Side-chain swaps in a minibinder for a Sphingomonas peptidase

The target is a Peptidase S24/S26A/S26B/S26C domain-containing protein from Sphingomonas.

Target sequence: MDDRQIIKAAWDAGRVTREQLAEALGVSVPSIGRLLREERQLKARERDAAFALIGVTKDIPEARRIPIIGLIAAGSWADAVQEPLGHTWTIKGGKNAFALRIDGDSMDRIALPGTSVVIDPDDRALLDGKQYAVMNELGEATFKTFRTDPARFEPASNNPRHKTITIGEDGFSIIGRAVEAVTDL

Starting binder sequence: SKEERRRKYEKVLEQMKDDKYTLTGDPIPSKIFGEDAVLLPVYSEKYGRKIVLAVPTEELEKVQ

Predicted complex (target, then binder):
């Protein structure tokens, strides 16, 4: 599917005008006319601006069957990935997604124990207020909320036994971003 | 040196294609799945705010 055809469909549907496209792309209205008639090429920056204006994504997410990993039963990460607790379906977390089973109250302000949490291990952005799976030097995984100023991983739990991990002072390893909670009923 | 590592990180960030990042603080040593990594305090154009980017050390060497 040609990106120009996607933009033309939005114009045909009345979702955008040629004037709006011209302003967004930084070109003349006649230039938009040539674009919609496929008489000129669409530059990459023009595509990005047009797609942002009309709210179009190029890909439809595909549901994937991912393993649910239980770190308590296995005793180590390597063993746990070879013997999953089960599987669940998701459209989130990217191609390398997996789920971790919540086995206690480390996340009890957000999700119930027994919930499977979908992890994106490839999402490297640590955003204030978002949740991450982290592992201590003993291989014990927990869920934390990332905060800035200072950079730290705070408990997502009302239980005071869960401690803040201060970045630069405490030993830990990042597992990935928690993006979805799935509960089997 | 610290200055040389900072310029290296800035070069690496400039080459990333998923977003435009600007360093906003000192890099911090870290780990991802037990492998050496660095945390880069940056401003992200995509998110419109300061974030921290976790980059495996191995990937820093590959961007060269």
């Amino acid at each position: 599917m040609d990106d120009r055809q996607i933009i033309k469909a939005a114009w045909d549907a009345g979702r955008v005008t040629r004037e709006q496209l011209a302003e967004a792309l930084g070109v003349s209205v006649p230039s938009i006319g040539r674009l919609l008639r496929e008489e000129r090429q669409l530059k990459a920056r023009e595509r990005d601006a047009a797609f942002a204006l009309i709210g179009v994504t190029k890909d439809i997410p595909e549901a994937r069957r991912i393993p649910i990993i239980g770190l308590i039963a296995a005793g180590s990460w390597a063993d746990a990935v070879q013997e999953p607790l089960g599987h669940t379906w998701t459209i989130k977390g990217g191609k390398n997604a997996f789920a971790l089973r919540i086995d206690g109250d480390s996340m009890d302000r957000i999700a119930l124990p027994g919930t499977s949490v979908v992890i994106d291990p490839d999402d490297r952005a640590l955003l204030d207020g978002k949740q991450y799976a982290v592992m201590n030097e003993l291989g014990e995984a927990t869920f934390k909320t990332f905060r800035t100023d200072p950079a730290r991983f705070e408990p997502a739990s009302n239980n005071p036994r869960h401690k803040t991990i201060t970045i630069g002072e405490d030993g830990f390893s990042i597992i990935g971003r928690a993006v979805e909670a799935v509960t089997d009923l | 040196s610290k200055e040389e590592r900072r310029r290296k990180y800035e070069k690496v960030l400039e080459q990333m294609k998923d977003d435009k990042y600007t360093l906003t603080g000192d890099p911090i040593p870290s780990k991802i799945f037990g492998e050496d990594a660095v945390l880069l305090p940056v401003y992200s154009e995509k998110y419109g705010r300061k974030i921290v980017l976790a980059v495996p050390t191995e990937e820093l060497e590959k961007v060269q």

Every structure and binding effect described here is predicted by computation, not measured.

Mutant 1. What do S30I and L53A do to the starting binder, our first reference? Prediction: The pair is computed to be strongly unfavorable. Binder strand residue S30 only grazes target F172 and I174, and strand residue L53 grazes target R124 and A125. The mutant has no reliable docked structure, which such light contacts do not explain.

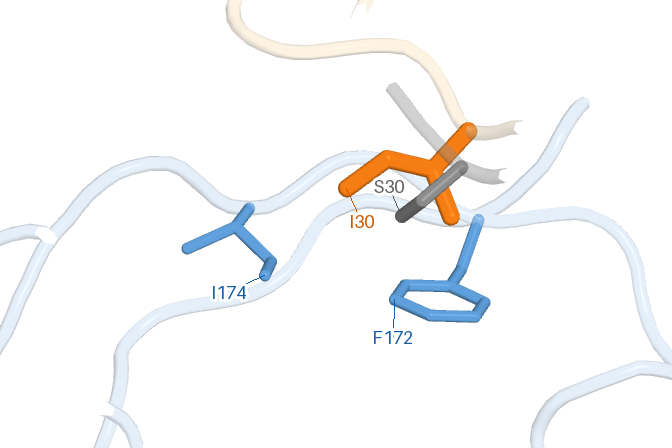
S30I near target F172 and I174, with the old side chain gray, the new one orange and target residues blue. Only one of the repeated predictions is pictured each time, with dashes for its possible hydrogen bonds; only those that persist from model to model count as bonds in the text.

Mutant 2. How does the binder fare with the strand swaps I32S and I51L? Prediction: They are computed to be unfavorable. Binder S32 gains a hydrogen bond to the target's F172 backbone, and L51 adds target A125 to the old L127 contact. However, the binder shifts, and its K31 loses both packing on target S173 and a backbone hydrogen bond with I174. That loss may outweigh the gains.

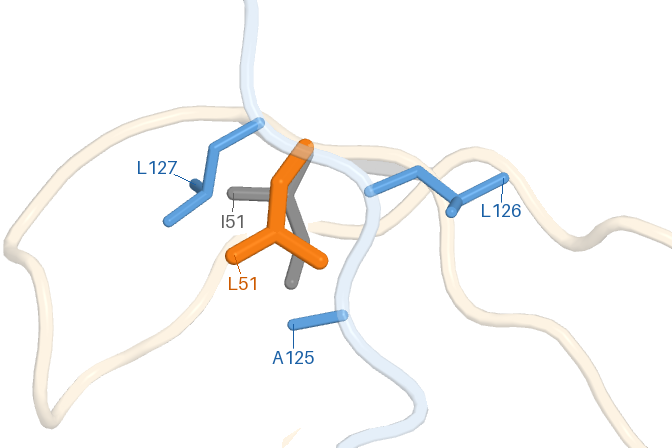
I51L by target A125, L126 and L127, with the old binder overlaid on the new pose.

Mutant 3. What follows from the loop swap F33L? Prediction: This swap is computed to be favorable and becomes the reference. Binder L33 gives up the ring's contact with target F98, but still packs on W77 and I175, and its backbone still bonds to S173 and I174. The smaller hydrophobic side chain may fit this patch more comfortably.

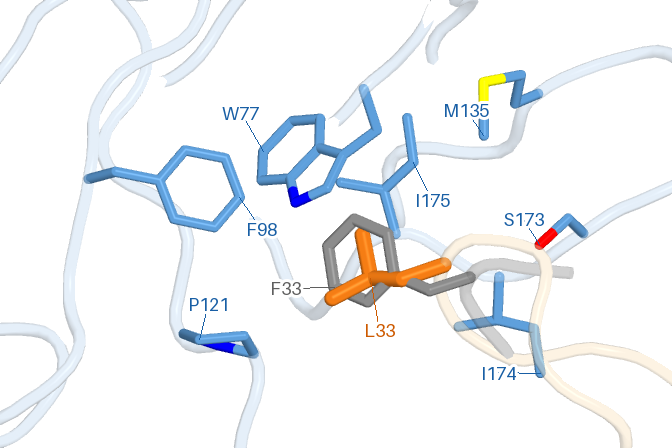
F33L among target W77, F98, S173, I174 and I175.

Mutant 4. What happens when P27G and I28V are added? Prediction: The computed effect is favorable, and both are carried into the reference. Binder loop position 27 has no lasting target contact before or after, while strand residue V28 rests on target I167 as I28 did. The contacts do not explain the gain, and neither swap can be credited alone.

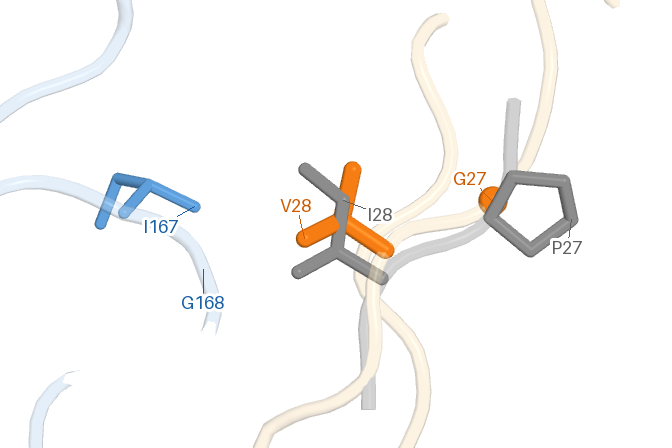
I28V and P27G near target I167 and G168.

Mutant 5. How do S30E and I51A compare with the reference? Prediction: Together they are computed to be strongly unfavorable. Binder E30 packs on target F172, R49 bonds to the target's D128 backbone, and K50 forms a salt bridge with target D149. Meanwhile, binder A51 only brushes target L126 and L127, where I51 covers A125 and L127. Lost hydrophobic cover or a poorly placed glutamate could be responsible.

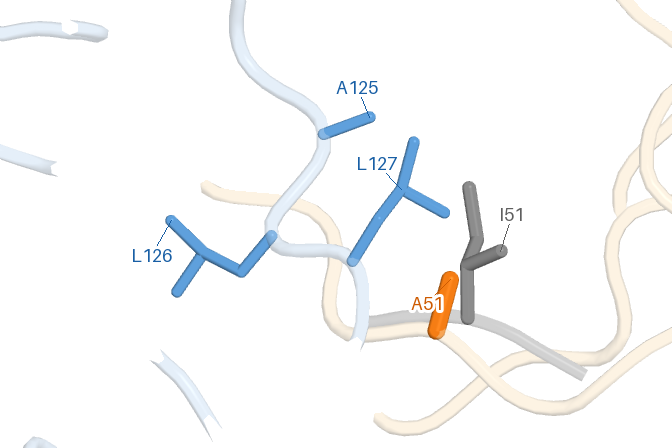
I51A beside target A125, L126 and L127.

Mutant 6. What is the effect of L33Y with V52S? Prediction: A strongly unfavorable effect is computed. Binder Y33 keeps leucine's contacts, adding target P121 and a hydrogen bond to the I175 backbone. On the binder's strand, S52 retains its backbone bond with target L126 but loses F146, and neighboring I51 loses target L127. A small polar residue probably suits this hydrophobic surface poorly, though tyrosine may share the blame.

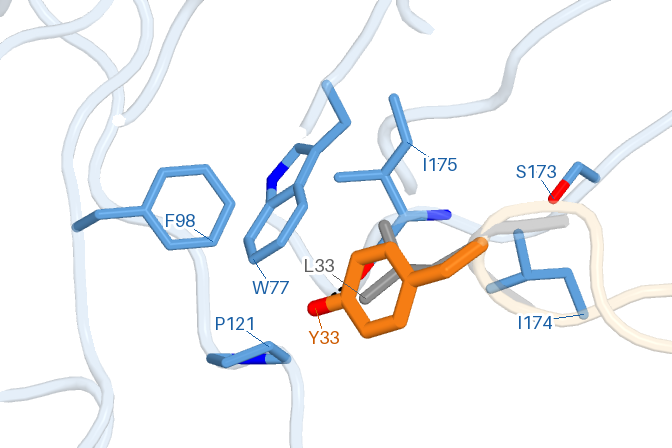
L33Y among target W77, P121, S173, I174 and I175.

Mutant 7. What does the strand swap K31N do alone? Prediction: It is computed to be strongly unfavorable. Binder N31 keeps lysine's packing on target S173 and backbone bond with I174, and adds a hydrogen bond to S173. The backbone of binder G34, however, loses its own bond to S173. Asparagine may be competing for the serine that holds the binder's loop in place.

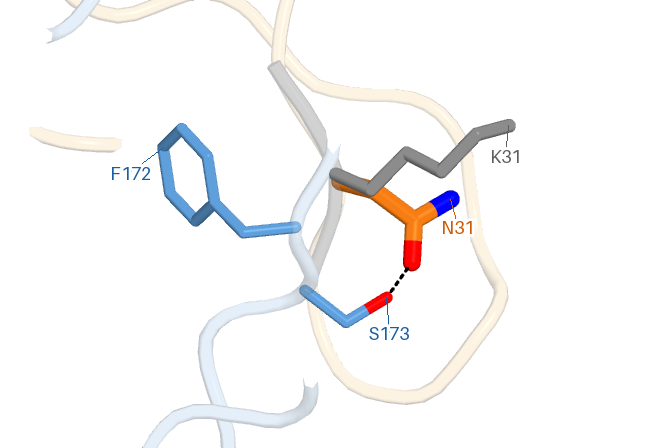
K31N beside target F172 and S173.

Mutant 8. Where do L33I and Y47N leave the binder? Prediction: The combination is computed to be highly unfavorable. Binder I33 still packs on target W77 and I175 and reaches M135, but the backbones of binder residues 33 and 34 both release target S173. Branching close to the backbone may distort this loop. In another binder loop, N47 gives up most of tyrosine's packing on target L127, a second possible cost.

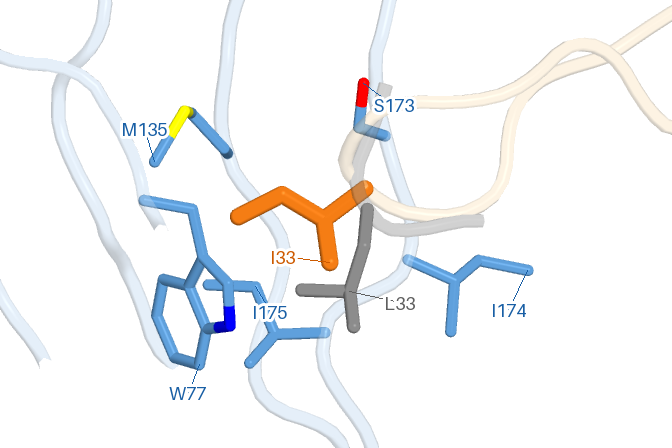
L33I among target W77, M135, S173, I174 and I175.

Mutant 9. What comes of pairing L33N with I51F? Prediction: The result is computed to be strongly unfavorable, with no dependable pose. In the reference, binder L33 lies against target W77 and I175, and I51 against target A125 and L127. Polar asparagine may be a poor match for the first patch, or phenylalanine too bulky for the second.

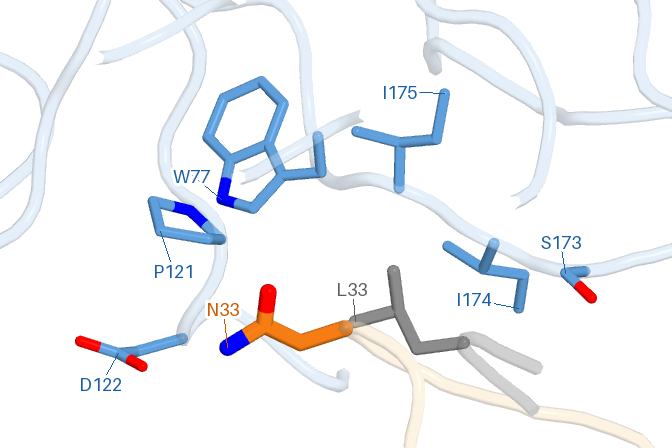
L33N near target W77, S173, I174 and I175.

Mutant 10. How does the binder respond to K31L and V52P? Prediction: These swaps are computed to be very unfavorable, and the binding arrangement becomes uncertain. Binder K31 and V52 normally make backbone hydrogen bonds with target I174 and L126, respectively. Proline lacks an amide hydrogen and fits strands poorly, so it plausibly breaks the L126 pairing, although leucine's share is unknown.

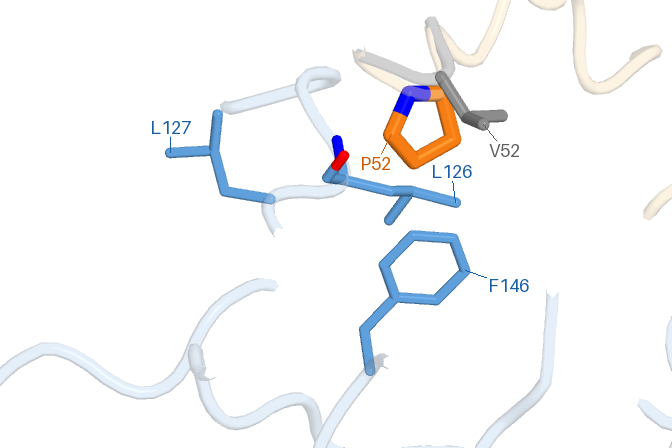
V52P by target L126, L127 and F146, with the mutant overlaid on the earlier pose.

Mutant 11. What about I32D together with A54Q? Prediction: The outcome is computed to be strongly unfavorable, and no trustworthy complex emerges. Binder I32 lightly touches target S173 and I174, while strand residue A54 pairs its backbone with target R124. Aspartate may be repelled by nearby target backbone carbonyls, or glutamine may crowd the R124 pairing.

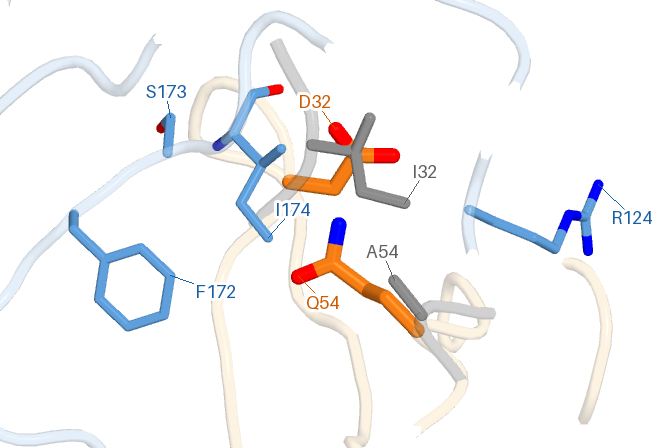
A54Q and I32D near target R124, F172, S173 and I174.

Mutant 12. What do I32R and E59Q bring? Prediction: They are computed to be roughly neutral, so the reference stays. Binder R32 bonds to the target's P121 backbone and packs on I174, but sits near the like charge of target R124. On a binder helix, Q59 turns the salt bridge with target R124 into a hydrogen bond. Binder L39 gains target I174, while I51 loses target L127. These changes may offset one another.

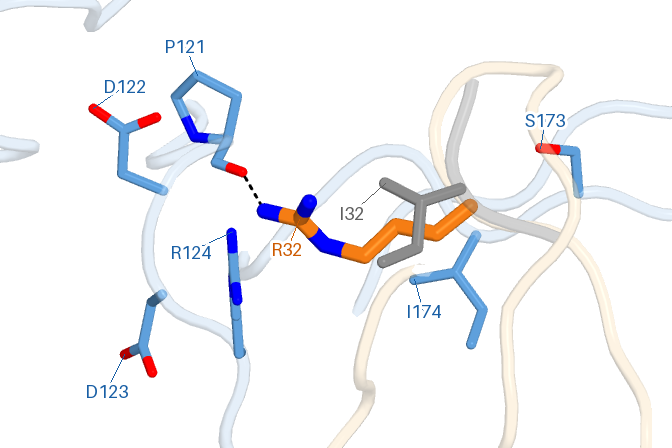
I32R among target P121, D123, R124 and I174.

Mutant 13. How do two alanines, L33A and V52A, affect the design? Prediction: Their computed effect is strongly unfavorable. Binder A33 keeps its backbone bonds but no longer reaches target W77 or I175. Binder A52 retains valine's contacts with target L126 and F146, albeit with less bulk. The lost packing at position 33 is the likelier cause, suggesting that backbone bonds alone are not enough.

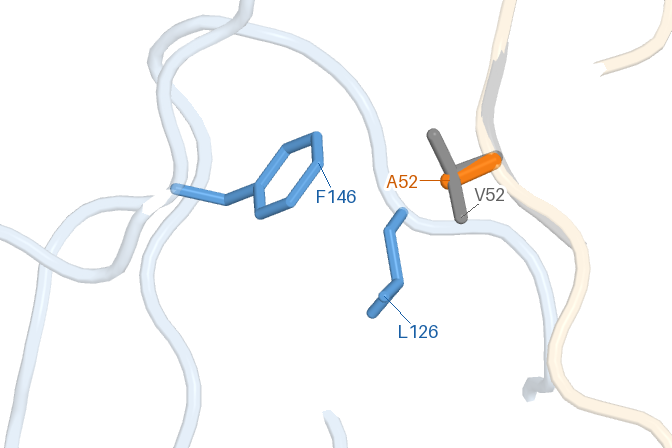
V52A beside target L126 and F146.

Mutant 14. What does E59F change? Prediction: The swap is computed to be about neutral and is not kept. Binder E59 forms a salt bridge with target R124, whereas F59 merely skims it. The bridge apparently contributes little, perhaps because water competes for both charges.

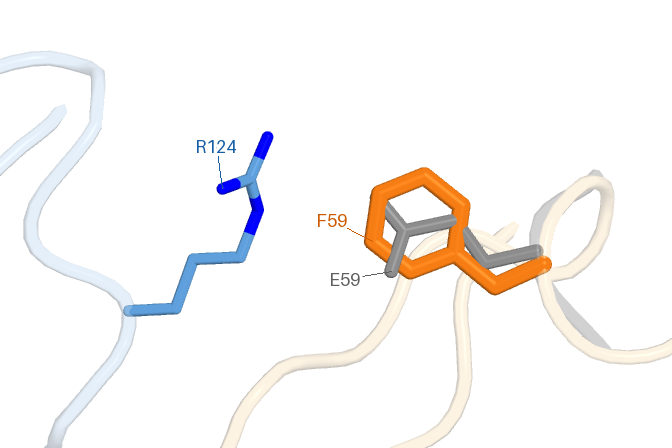
E59F beside target R124.

Mutant 15. What results from I32K with L53Y? Prediction: This pair is computed to be favorable and becomes the reference. Unlike the lightly touching isoleucine, binder K32 packs on target I174 and hydrogen-bonds to the P121 and I175 backbones. Binder Y53 packs on target R124, as L53 does in the previous reference. Binder L39 again gains target I174, and I51 again loses L127. Lysine's long chain and amino tip seem well matched to this site, but tyrosine may also contribute.

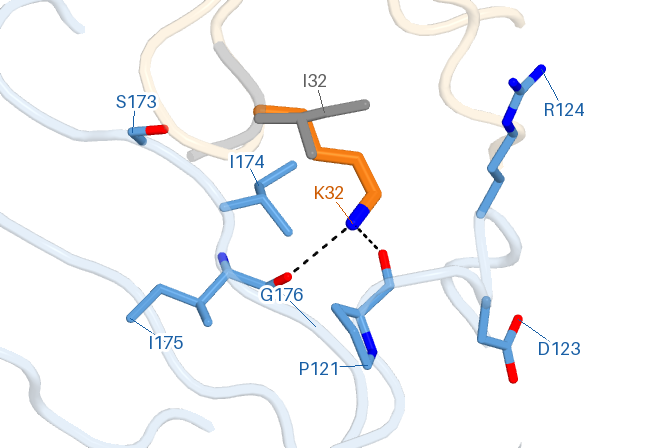
I32K among target P121, R124, I174 and I175.

Mutant 16. What is the consequence of the strand swap L39M? Prediction: It is computed to be strongly unfavorable. Binder L39 packs on target L126, I167 and I174, and methionine trades L126 for F172. The binder shifts, its K31 lets go of target S173 and I174, and its K32 loses the bond to target P121. Leucine's branched shape may be what seats the binder here.

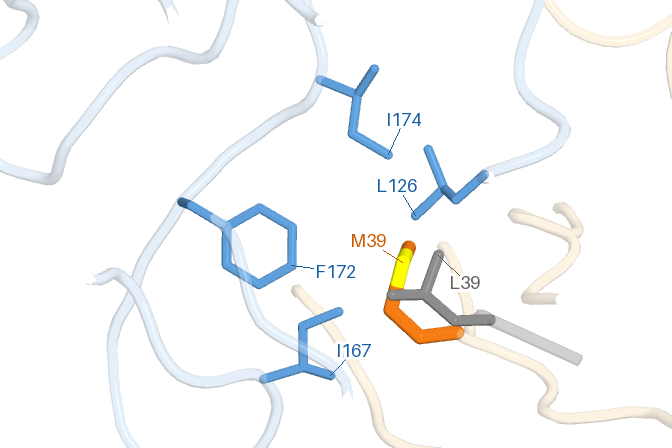
L39M among target L126, I167, F172 and I174.

Mutant 17. How do the adjacent strand swaps V28R and P29E fare? Prediction: A strongly unfavorable result is computed. Binder V28 packs on target I167 and P29 grazes G168, but neither charged replacement holds a contact. The binder moves, and its K31 and K32 lose the same contacts as in mutant 16. Removing the hydrophobic support at target I167 may loosen the whole strand.

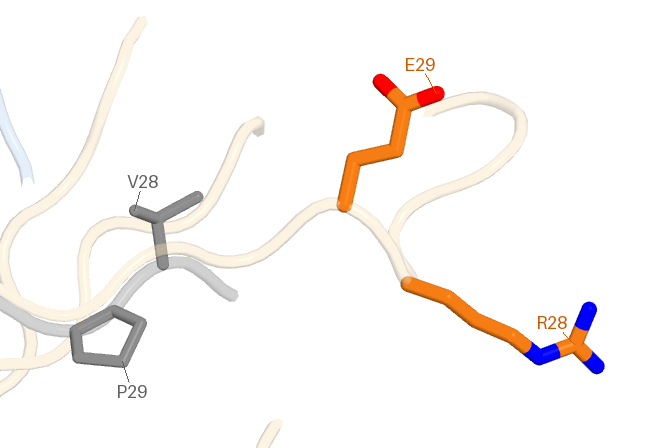
V28R and P29E, with the old binder overlaid on the new pose and no target residue near enough to draw.

The best design overall is mutant 15, which carries P27G, I28V, I32K, F33L and L53Y. It is computed to be far more favorable than the start, with a confidently modelled interface.

Final binder sequence: SKEERRRKYEKVLEQMKDDKYTLTGDGVPSKKLGEDAVLLPVYSEKYGRKIVYAVPTEELEKVQ

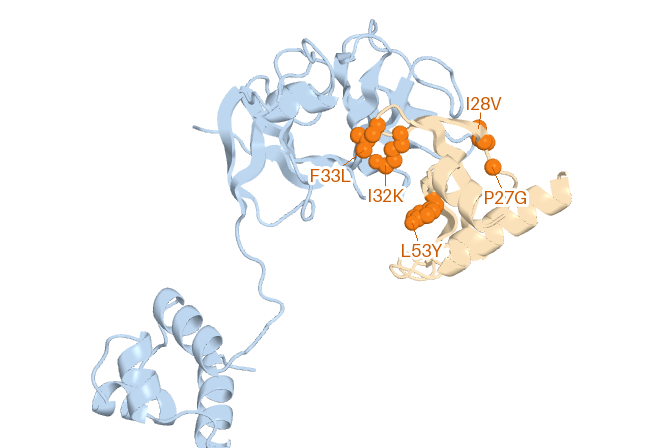
The final complex, with the target pale blue, the binder pale orange and the changed side chains as orange spheres.

For this target, the predictions favor a binder held by backbone hydrogen bonds along two stretches. Binder residues 31, 33 and 34 engage target S173 and I174, while binder V52 and A54 pair with target L126 and R124.

Around these bonds they favor closely fitted hydrophobic side chains: binder L33 on target W77 and I175, L39 on target L126, I167 and I174, V28 on target I167, and V52 on target L126 and F146. Binder Y47 and I51 cover target L127 and A125, respectively. Lysine is preferred to asparagine at binder position 31. Lysine at 32, reaching the target backbone, is favored together with tyrosine at 53. The salt bridge from binder position 59 appears optional.

The clearest swaps to avoid are K31N and L39M, each computed to be strongly unfavorable alone. Paired swaps also argue, less directly, against small or polar residues at binder position 33, serine or proline at 52, aspartate at 32 and charges at 28 and 29. New contacts do not appear to compensate for disturbing the backbone bonds to target S173 and I174.